Q: How does a binder grip a site where exposed methionine, alanine and valine sit among hydroxyls and charged side chains?

A: It has to cover the nonpolar surface while leaving the polar groups with partners or access to water. Here that surface spans helical and loop residues of the 4-methyl-5-thiazole monophosphate biosynthesis enzyme from Spironucleus salmonicida. All structures and binding outcomes are computational estimates, with none measured.

Q: The target sequence is: MPSALLYMFEGCEEIETYGTADILRRAGVKVTLFATTKTVTGNQGMIMTADSTTVVDADAIIIPGGMGFANLEADMKAKALVESYVQKGKLVCAMCAAPQVLTKWGVWKGLKVCGYPGCEAPGNTFVDDRVVVGDKHVCAKGPGVALEFGVAIATKLGADGEAVRKGTLMQ

The starting minibinder, of 84 residues, is: DELERVLEIIKEKLSEFYKEDEEDLELEVEYEDDDDDDYYIAYAEVKGGDVSIYMFASEEDGDRYIDVIILKNGDVEIFNIKLN

Predicted structure:
């Protein structure tokens, strides 16, 4: 059973967090909602509860965006974890403002990525696509793309993302 | 000393991962956050190159842990150490 660690932080986007996790769990992916604290207040003020506050290993790491991206950028644990997934050749997934952060960290270099309009940084090629799927990475544009992001991640992990897309009535 | 105990456990792990004798391992703690002691960064030399060791304080259900991430070019180990 494929597994994913979804890294929550203060100010992360609720749709990108729960929407992505919902789709992945429907696809049979074991998703751990991780945060450094038991609860996180999301971008829209919702309190989200972590499944774990200690690090677990997974097949993929997933980083949502949100207006709290500065909290992510300053988070040394998040940076070290993402670096570890890159070095092991594991799947790294990020959306919205998060691809900009991963680019600034230098953990993603020379890739084709996408993200929220205006949330870009030098070091990668930011394209105007809703979802970008590469060899070891998946990106998505913003909150309205969270379900498609989940489908793409599930498919990349070897699950039937298309069945979930149909069963949840996505276009 | 809690940090000293953590570093000894890390030496045991490095010995297991990289086939080093523990007594030959020297861990240099280079950085910790002055404000909170939220994390430490240590370095060691092992066969095949240098390792960076990130140690982060964490808590789950009232238990305290150190989450450990060991990075060596292309090799990664992740685990935690229960403190209490």
């Amino acid at each position: 059973m494929p597994s994913a660690l979804l890294y929550m932080f203060e100010g992360c986007e609720e749709i990108e967090t729960y929407g992505t996790a919902d789709i992945l769990r429907r696809a049979g992916v074991k998703v751990t909602l991780f945060a450094t604290t038991k609860t996180v207040t999301g971008n829209q003020g919702m309190i989200m509860t972590a499944d774990s506050t200690t690090v677990v290993d997974a097949d993929a790491i997933i980083i949502p965006g949100g207006m709290g991206f500065a909290n992510l950028e300053a988070d040394m644990k998040a940076k070290a974890l993402v670096e570890s997934y890159v070095q092991k050749g594991k799947l790294v997934c990020a959306m919205c403002a998060a691809p900009q952060v991963l680019t600034k960290w230098g953990v993603w270099k020379g890739l084709k990525v996408c993200g929220y309009p205006g949330c870009e940084a030098p070091g990668n090629t930011f394209v105007d696509d809703r979802v970008v799927v590469g060899d070891k990475h998946v990106c998505a544009k913003g909150p309205g793309v969270a379900l498609e992001f989940g489908v793409a991640i599930a498919t990349k992990l070897g699950a039937d993302g298309e069945a979930v897309r149909k069963g949840t009535l996505m276009q | 000393d809690e940090l000293e105990r953590v570093l000894e456990i890390i030496k045991e792990k490095l010995s297991e991962f990289y086939k080093e004798d523990e007594e030959d391992l020297e861990l240099e703690v280079e950085y910790e956050d002055d404000d909170d002691d939220d994390y430490y960064i240590a370095y060691a030399e092992v066969k095949g190159g240098d390792v960076s060791i990130y140690m982060f304080a964490s808590e789950e259900d009232g238990d305290r842990y150190i989450d450990v991430i060991i990075l060596k070019n292309g090799d990664v180990e992740i685990f935690n150490i229960k403190l209490n």

What does the binder replacement Asp35Gly do?

A: Asp35 sits in a loop with no lasting target contact. Predicted binding is about the same, so the starting design remains the baseline, the best so far. Glycine finds no steady partner either.

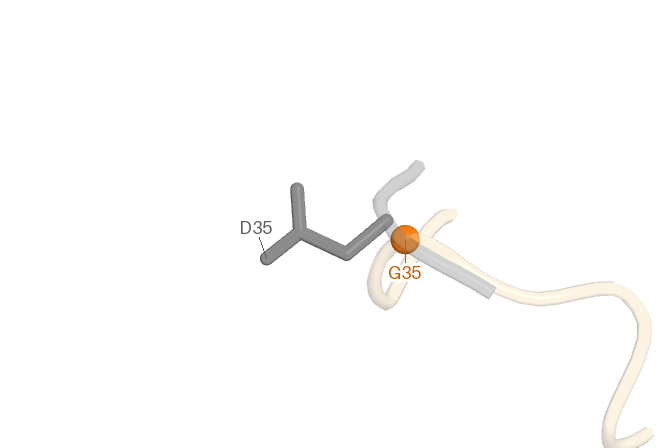
Asp35Gly is shown with the old side chain gray and the new orange; target residues, blue in other close-ups, are too distant to appear. Here and below, any dashes link polar atoms that lie close in one sampled model; some don't hold up in repeat predictions, and the text doesn't count them.

Q: What about Tyr65His?

A: Tyr65, on the binder's strand 4, rests against target Thr54. Predicted binding is weaker, and the replacement is dropped. The variant cannot be placed reliably, so a loss of packing with the smaller ring is only a guess.

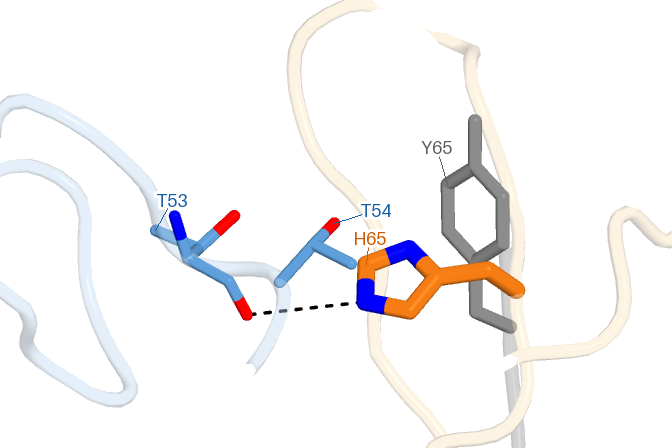
Tyr65His is shown with target Thr53 and Thr54.

Q: And Phe56Tyr, Asn73Leu and Gly74Asp together?

A: Phe56, on strand 3, covers target Met76, Lys77 and Ala80, while the two loop residues graze target Gln87. This round gives weaker predicted binding and leaves the baseline alone. No trustworthy pose emerges. An added hydroxyl may suit that largely nonpolar patch poorly, but either loop replacement could be responsible.

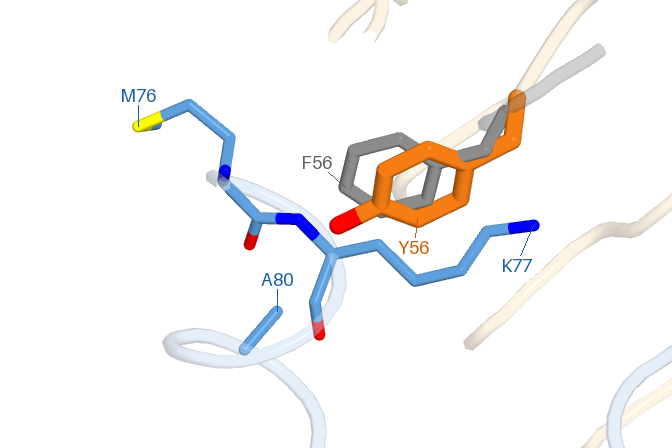
Phe56Tyr, laid onto the earlier design's pose, is shown with target Met76, Lys77 and Ala80.

Q: How do Glu60Asn, Tyr65Ser and Lys72Leu fare?

A: Glu60 hydrogen-bonds to target Thr54, Tyr65 lies against the same residue, and Lys72 brushes target Gln87. Binding is predicted to be weaker, so none is kept. The bound arrangement is uncertain. Losing the Thr54 contacts is a plausible cause, though no replacement is isolated.

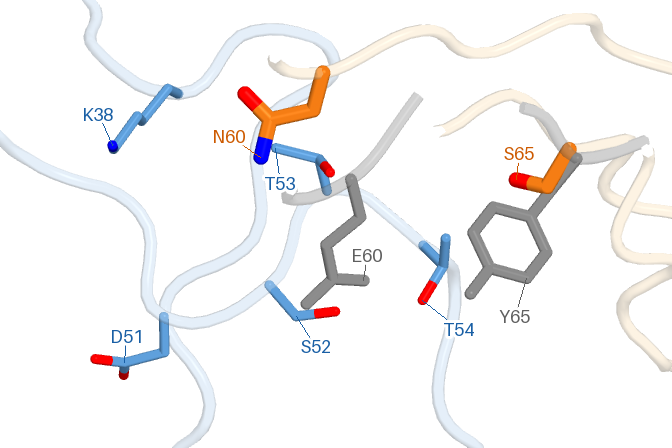
Glu60Asn and Tyr65Ser are shown with target Lys38, Asp51, Ser52, Thr53 and Thr54.

Q: What happens with Asp36Asn?

A: Loop residue Asp36 has no steady partner on the target. Predicted binding is stronger, and Asn36 enters the baseline. It only skims target Ala74, while binder Asn80 gains a hydrogen bond to the backbone of target Val55. Removing a charge may help this acidic loop approach, although binder Asp37 now lies near the like-charged target Asp75.

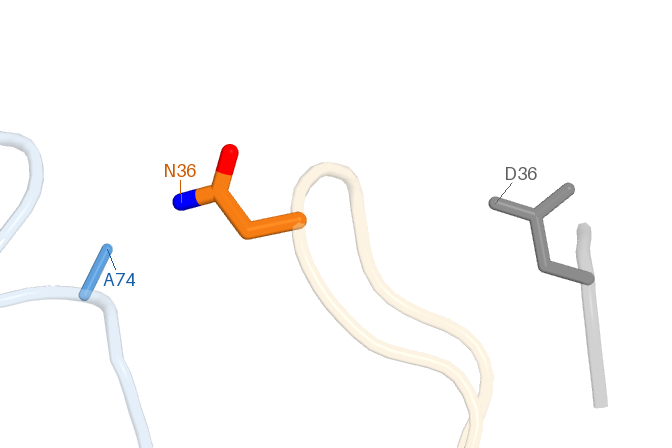
Asp36Asn is shown with target Ala74, the old binder laid onto the new pose.

Q: What about Asp34Glu with Val76Ala?

A: Asp34, on strand 1, makes no lasting contact. Val76, on strand 5, lies against target Ser84, Gln87 and Lys88, with a backbone hydrogen bond to that lysine. Predicted binding is far stronger, and both replacements carry forward.

Glu34 still lacks a steady partner, while Ala76 packs against target Ser84 and Lys88. The backbone of binder Gly74 now bonds to target Gln87, and the close approach of Asp37 to target Asp75 disappears. A smaller side chain may let the strand settle against the helix, but the two replacements cannot be separated.

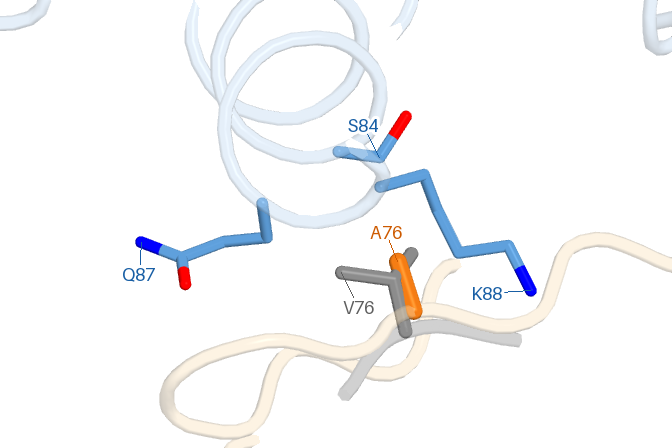
Val76Ala is shown with target Ser84, Gln87 and Lys88.

Q: And Leu14Met, Ala57Glu and Ile78Val?

A: Leu14, in helix 1, has no steady contact, Ala57 grazes target Lys77, and Ile78 meets target Val55 and Ser84. Predicted binding hardly moves, and the baseline stands. Met14 and Glu57 add no contacts, while Val78 meets target Val55 and Leu81, suggesting that either branched side chain can serve there.

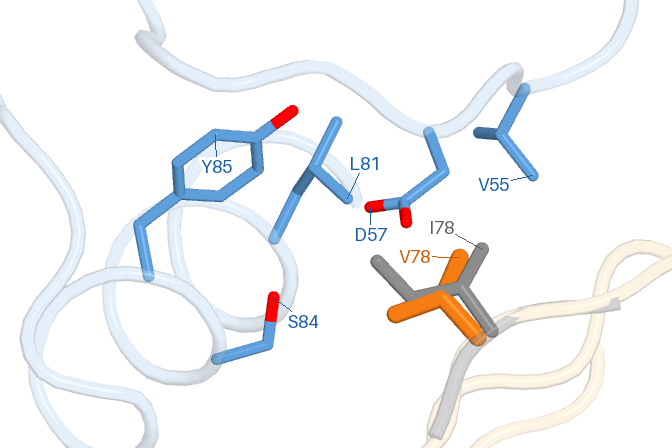
Ile78Val is shown with target Val55, Asp57, Leu81, Ser84 and Tyr85.

Q: What comes of Tyr65Asp, Leu71Ile and Lys72Phe?

A: Along strand 4, Tyr65 contacts target Thr54, Leu71 covers target Glu83 and Ser84, and Lys72 brushes target Gln87. The set is dropped for weaker predicted binding.

Ile71 keeps its partners and adds target Ala80, and Phe72 stays marginal. Asp65 scarcely reaches target Thr54, and Glu60 shifts its hydrogen bond to target Thr53. Every round replacing Tyr65 has fared worse, so its large ring may support this region, although only histidine is tested alone.

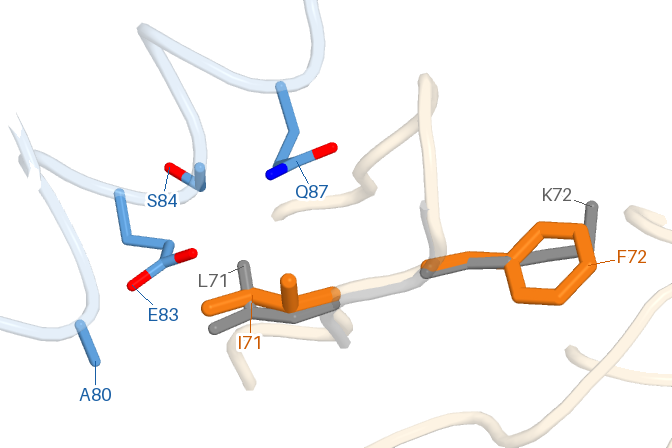
Leu71Ile and Lys72Phe are shown with target Ala80, Glu83, Ser84 and Gln87.

Q: How about Asp35Gly, Asp37Thr and Ser58Ala?

A: Neither aspartate has a lasting contact, and Ser58, on strand 3, lightly touches target Thr53, Thr54 and Lys77. Stronger predicted binding brings all three replacements into the baseline.

Thr37 lies against target Met76 and hydrogen-bonds to its backbone, Ala58 rests on target Thr54, and Gly35 grazes target Ala74. Binder Glu34 also reaches the methionine, while Asn36 bonds to the backbones of target Asn71 and Ala74. A less acidic loop probably docks more closely. Asp35Gly alone made little difference earlier, so the gain likely needs at least one of the others.

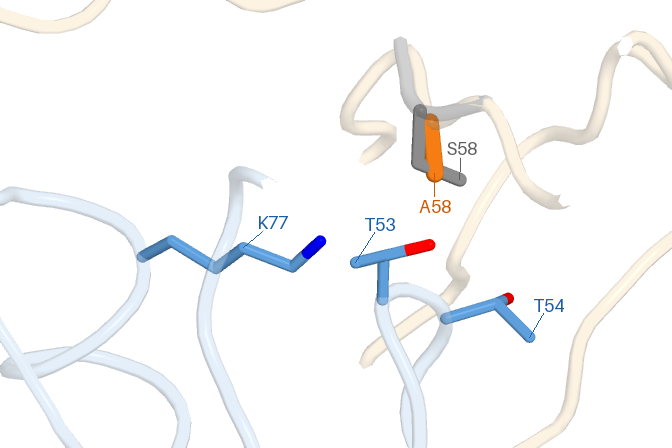
Ser58Ala is shown with target Thr53, Thr54 and Lys77.

Q: What do Asn36Asp, Thr37Gly and Ala76Pro do?

A: Asn36 holds target Asn71 and Ala74, Thr37 holds target Met76, and Ala76 touches target Ser84 and bonds through its backbone to target Lys88. Predicted binding comes out weaker, and the baseline holds.

Asp36 keeps target Ala74 but loses the bond to Asn71, Gly37 has no steady contact, and Pro76 packs against the helix without the lysine bond. New contacts with target Gln87 apparently fail to offset a looser hold around target Met76, though no single replacement can be blamed.

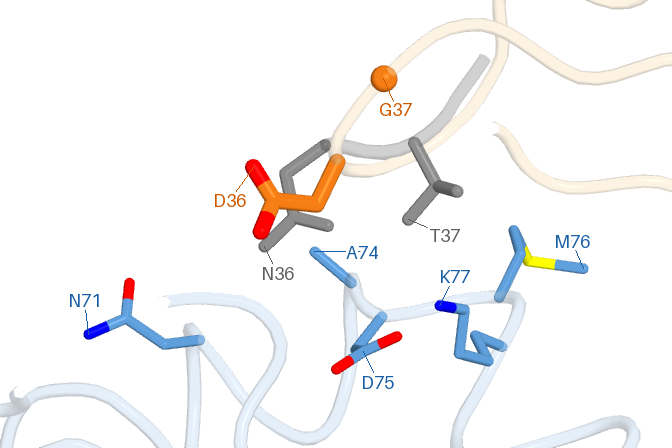
Asn36Asp and Thr37Gly are shown with target Asn71, Ala74, Asp75, Met76 and Lys77.

Q: And Asn73Pro?

A: Asn73, in a loop, just reaches target Gln87. Predicted binding is essentially unchanged, so the baseline keeps asparagine. Proline makes the same glancing contact, suggesting that this side chain contributes little.

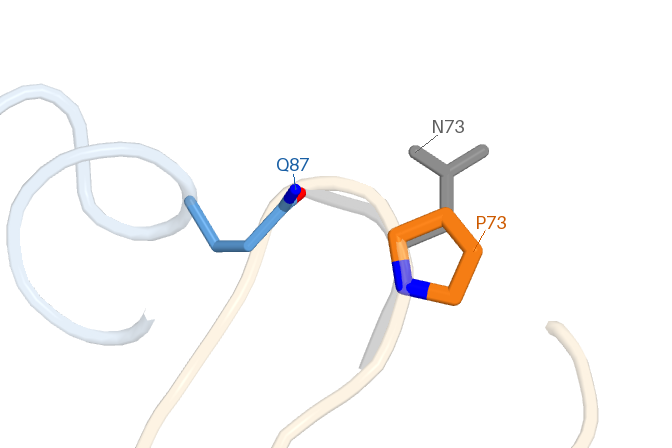
Asn73Pro is shown with target Gln87.

Q: What about Glu77Gln?

A: Glu77, on strand 5, forms a salt bridge with target Lys88. Predicted binding stays level, and the baseline is retained. Gln77 only brushes the lysine, so the bridge seems dispensable, perhaps because binder Asp75 also pairs with that charge.

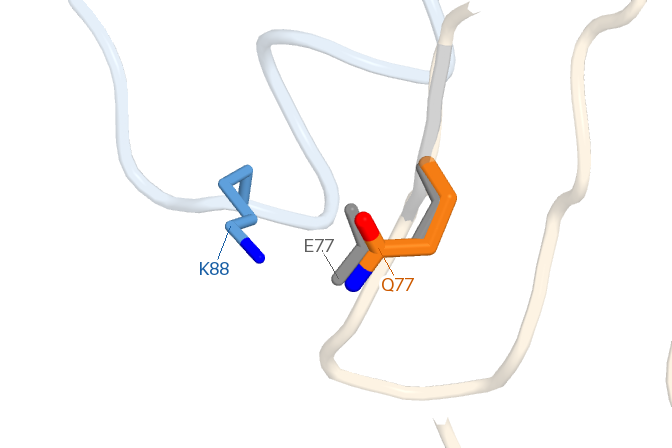
Glu77Gln is shown with target Lys88.

Q: How do Asp67Ile and Asp75Gln fare?

A: Asp67, on strand 4, hydrogen-bonds to target Thr54 and the Val55 backbone and forms a salt bridge with target Lys77. Binder Asp75 pairs with target Lys88 and bonds backbone to backbone with target Gln87. The prediction is weaker binding, and neither is kept.

Ile67 retains only packing against target Thr54 and Val55, Gln75 skims target Gln87, and Glu77 loses its salt bridge too. Nonpolar contact probably cannot replace these polar interactions, though each replacement's share is unknown.

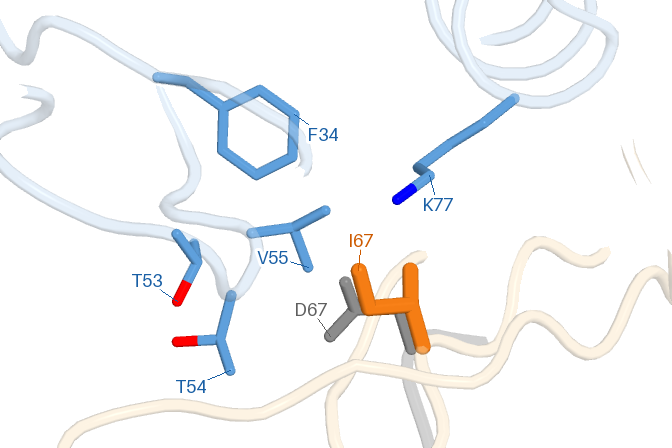
Asp67Ile is shown with target Phe34, Thr53, Thr54, Val55 and Lys77.

Q: What happens with Glu59Arg and Phe79Lys?

A: Glu59, on strand 3, bonds through its backbone to target Thr53, and Phe79, on strand 5, grazes target Val55. Predicted binding is far weaker, and both are dropped.

The new residues keep those contacts, so nothing local explains the fall. Elsewhere, hydrogen bonds to target Asn71, Gln87 and Lys88 are lost. The added positive charge or the missing ring may shift how the sheet sits.

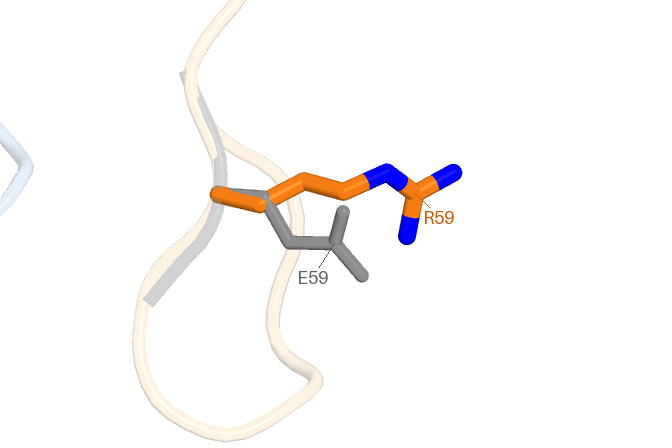
Glu59Arg is shown, with no target residue near enough to draw.

Q: And Tyr39Phe?

A: Tyr39, on strand 2, leans on target Met76. Predicted binding is weaker, so tyrosine stays. Phe39 still meets the methionine, but Glu34 no longer does, and Asn36 loses its bonds to target Asn71 and Ala74. The hydroxyl may help position the neighbouring loop.

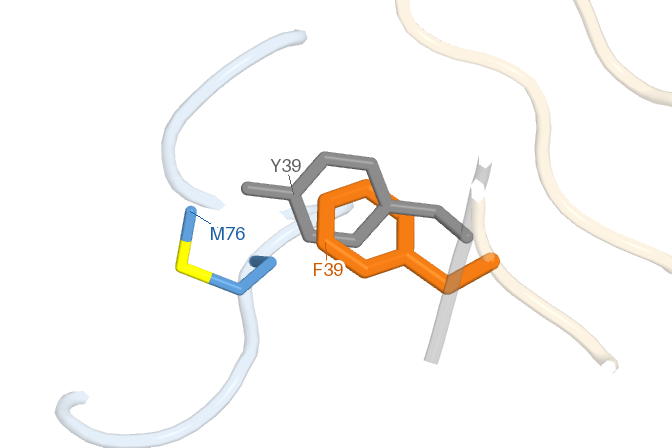
Tyr39Phe is shown with target Met76.

Q: Which design is best overall?

A: It carries Asp34Glu, Asp35Gly, Asp36Asn, Asp37Thr, Ser58Ala and Val76Ala, with a confidently modelled interface and far stronger predicted binding than the start. Its sequence is: DELERVLEIIKEKLSEFYKEDEEDLELEVEYEDEGNTDYYIAYAEVKGGDVSIYMFAAEEDGDRYIDVIILKNGDAEIFNIKLN

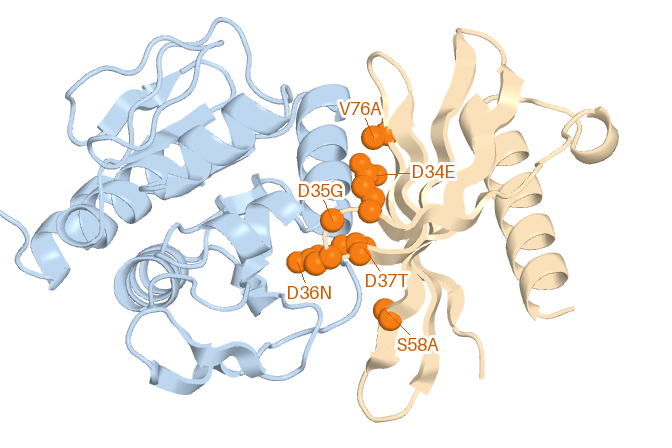
The final complex is shown with the target pale blue, the binder pale orange and side chains that differ from the start as orange spheres.

Q: What does this target want from a binder?

A: The predictions favor a sheet with a nonpolar face: aromatic Tyr39, Tyr54 and Phe56 over the patch around target Met76 and Ala80, and aliphatic Ile69, Leu71 and Ile78 along the helix, with valine apparently tolerated at 78. Tyr54 and Ile69 are supported by contacts alone.

Around that face, they favor neutral hydrogen-bonding Asn36 and Thr37 against the target backbone, small side chains at 58 and 76, and acids at 67 and 75 facing target Lys77 and Lys88, though most of these preferences come from combined replacements. They argue against a heavily acidic stretch at 35 to 37, paired positive charges at 59 and 79, removing the Tyr39 hydroxyl, and replacing Tyr65, even though it has no steady contact in the final model.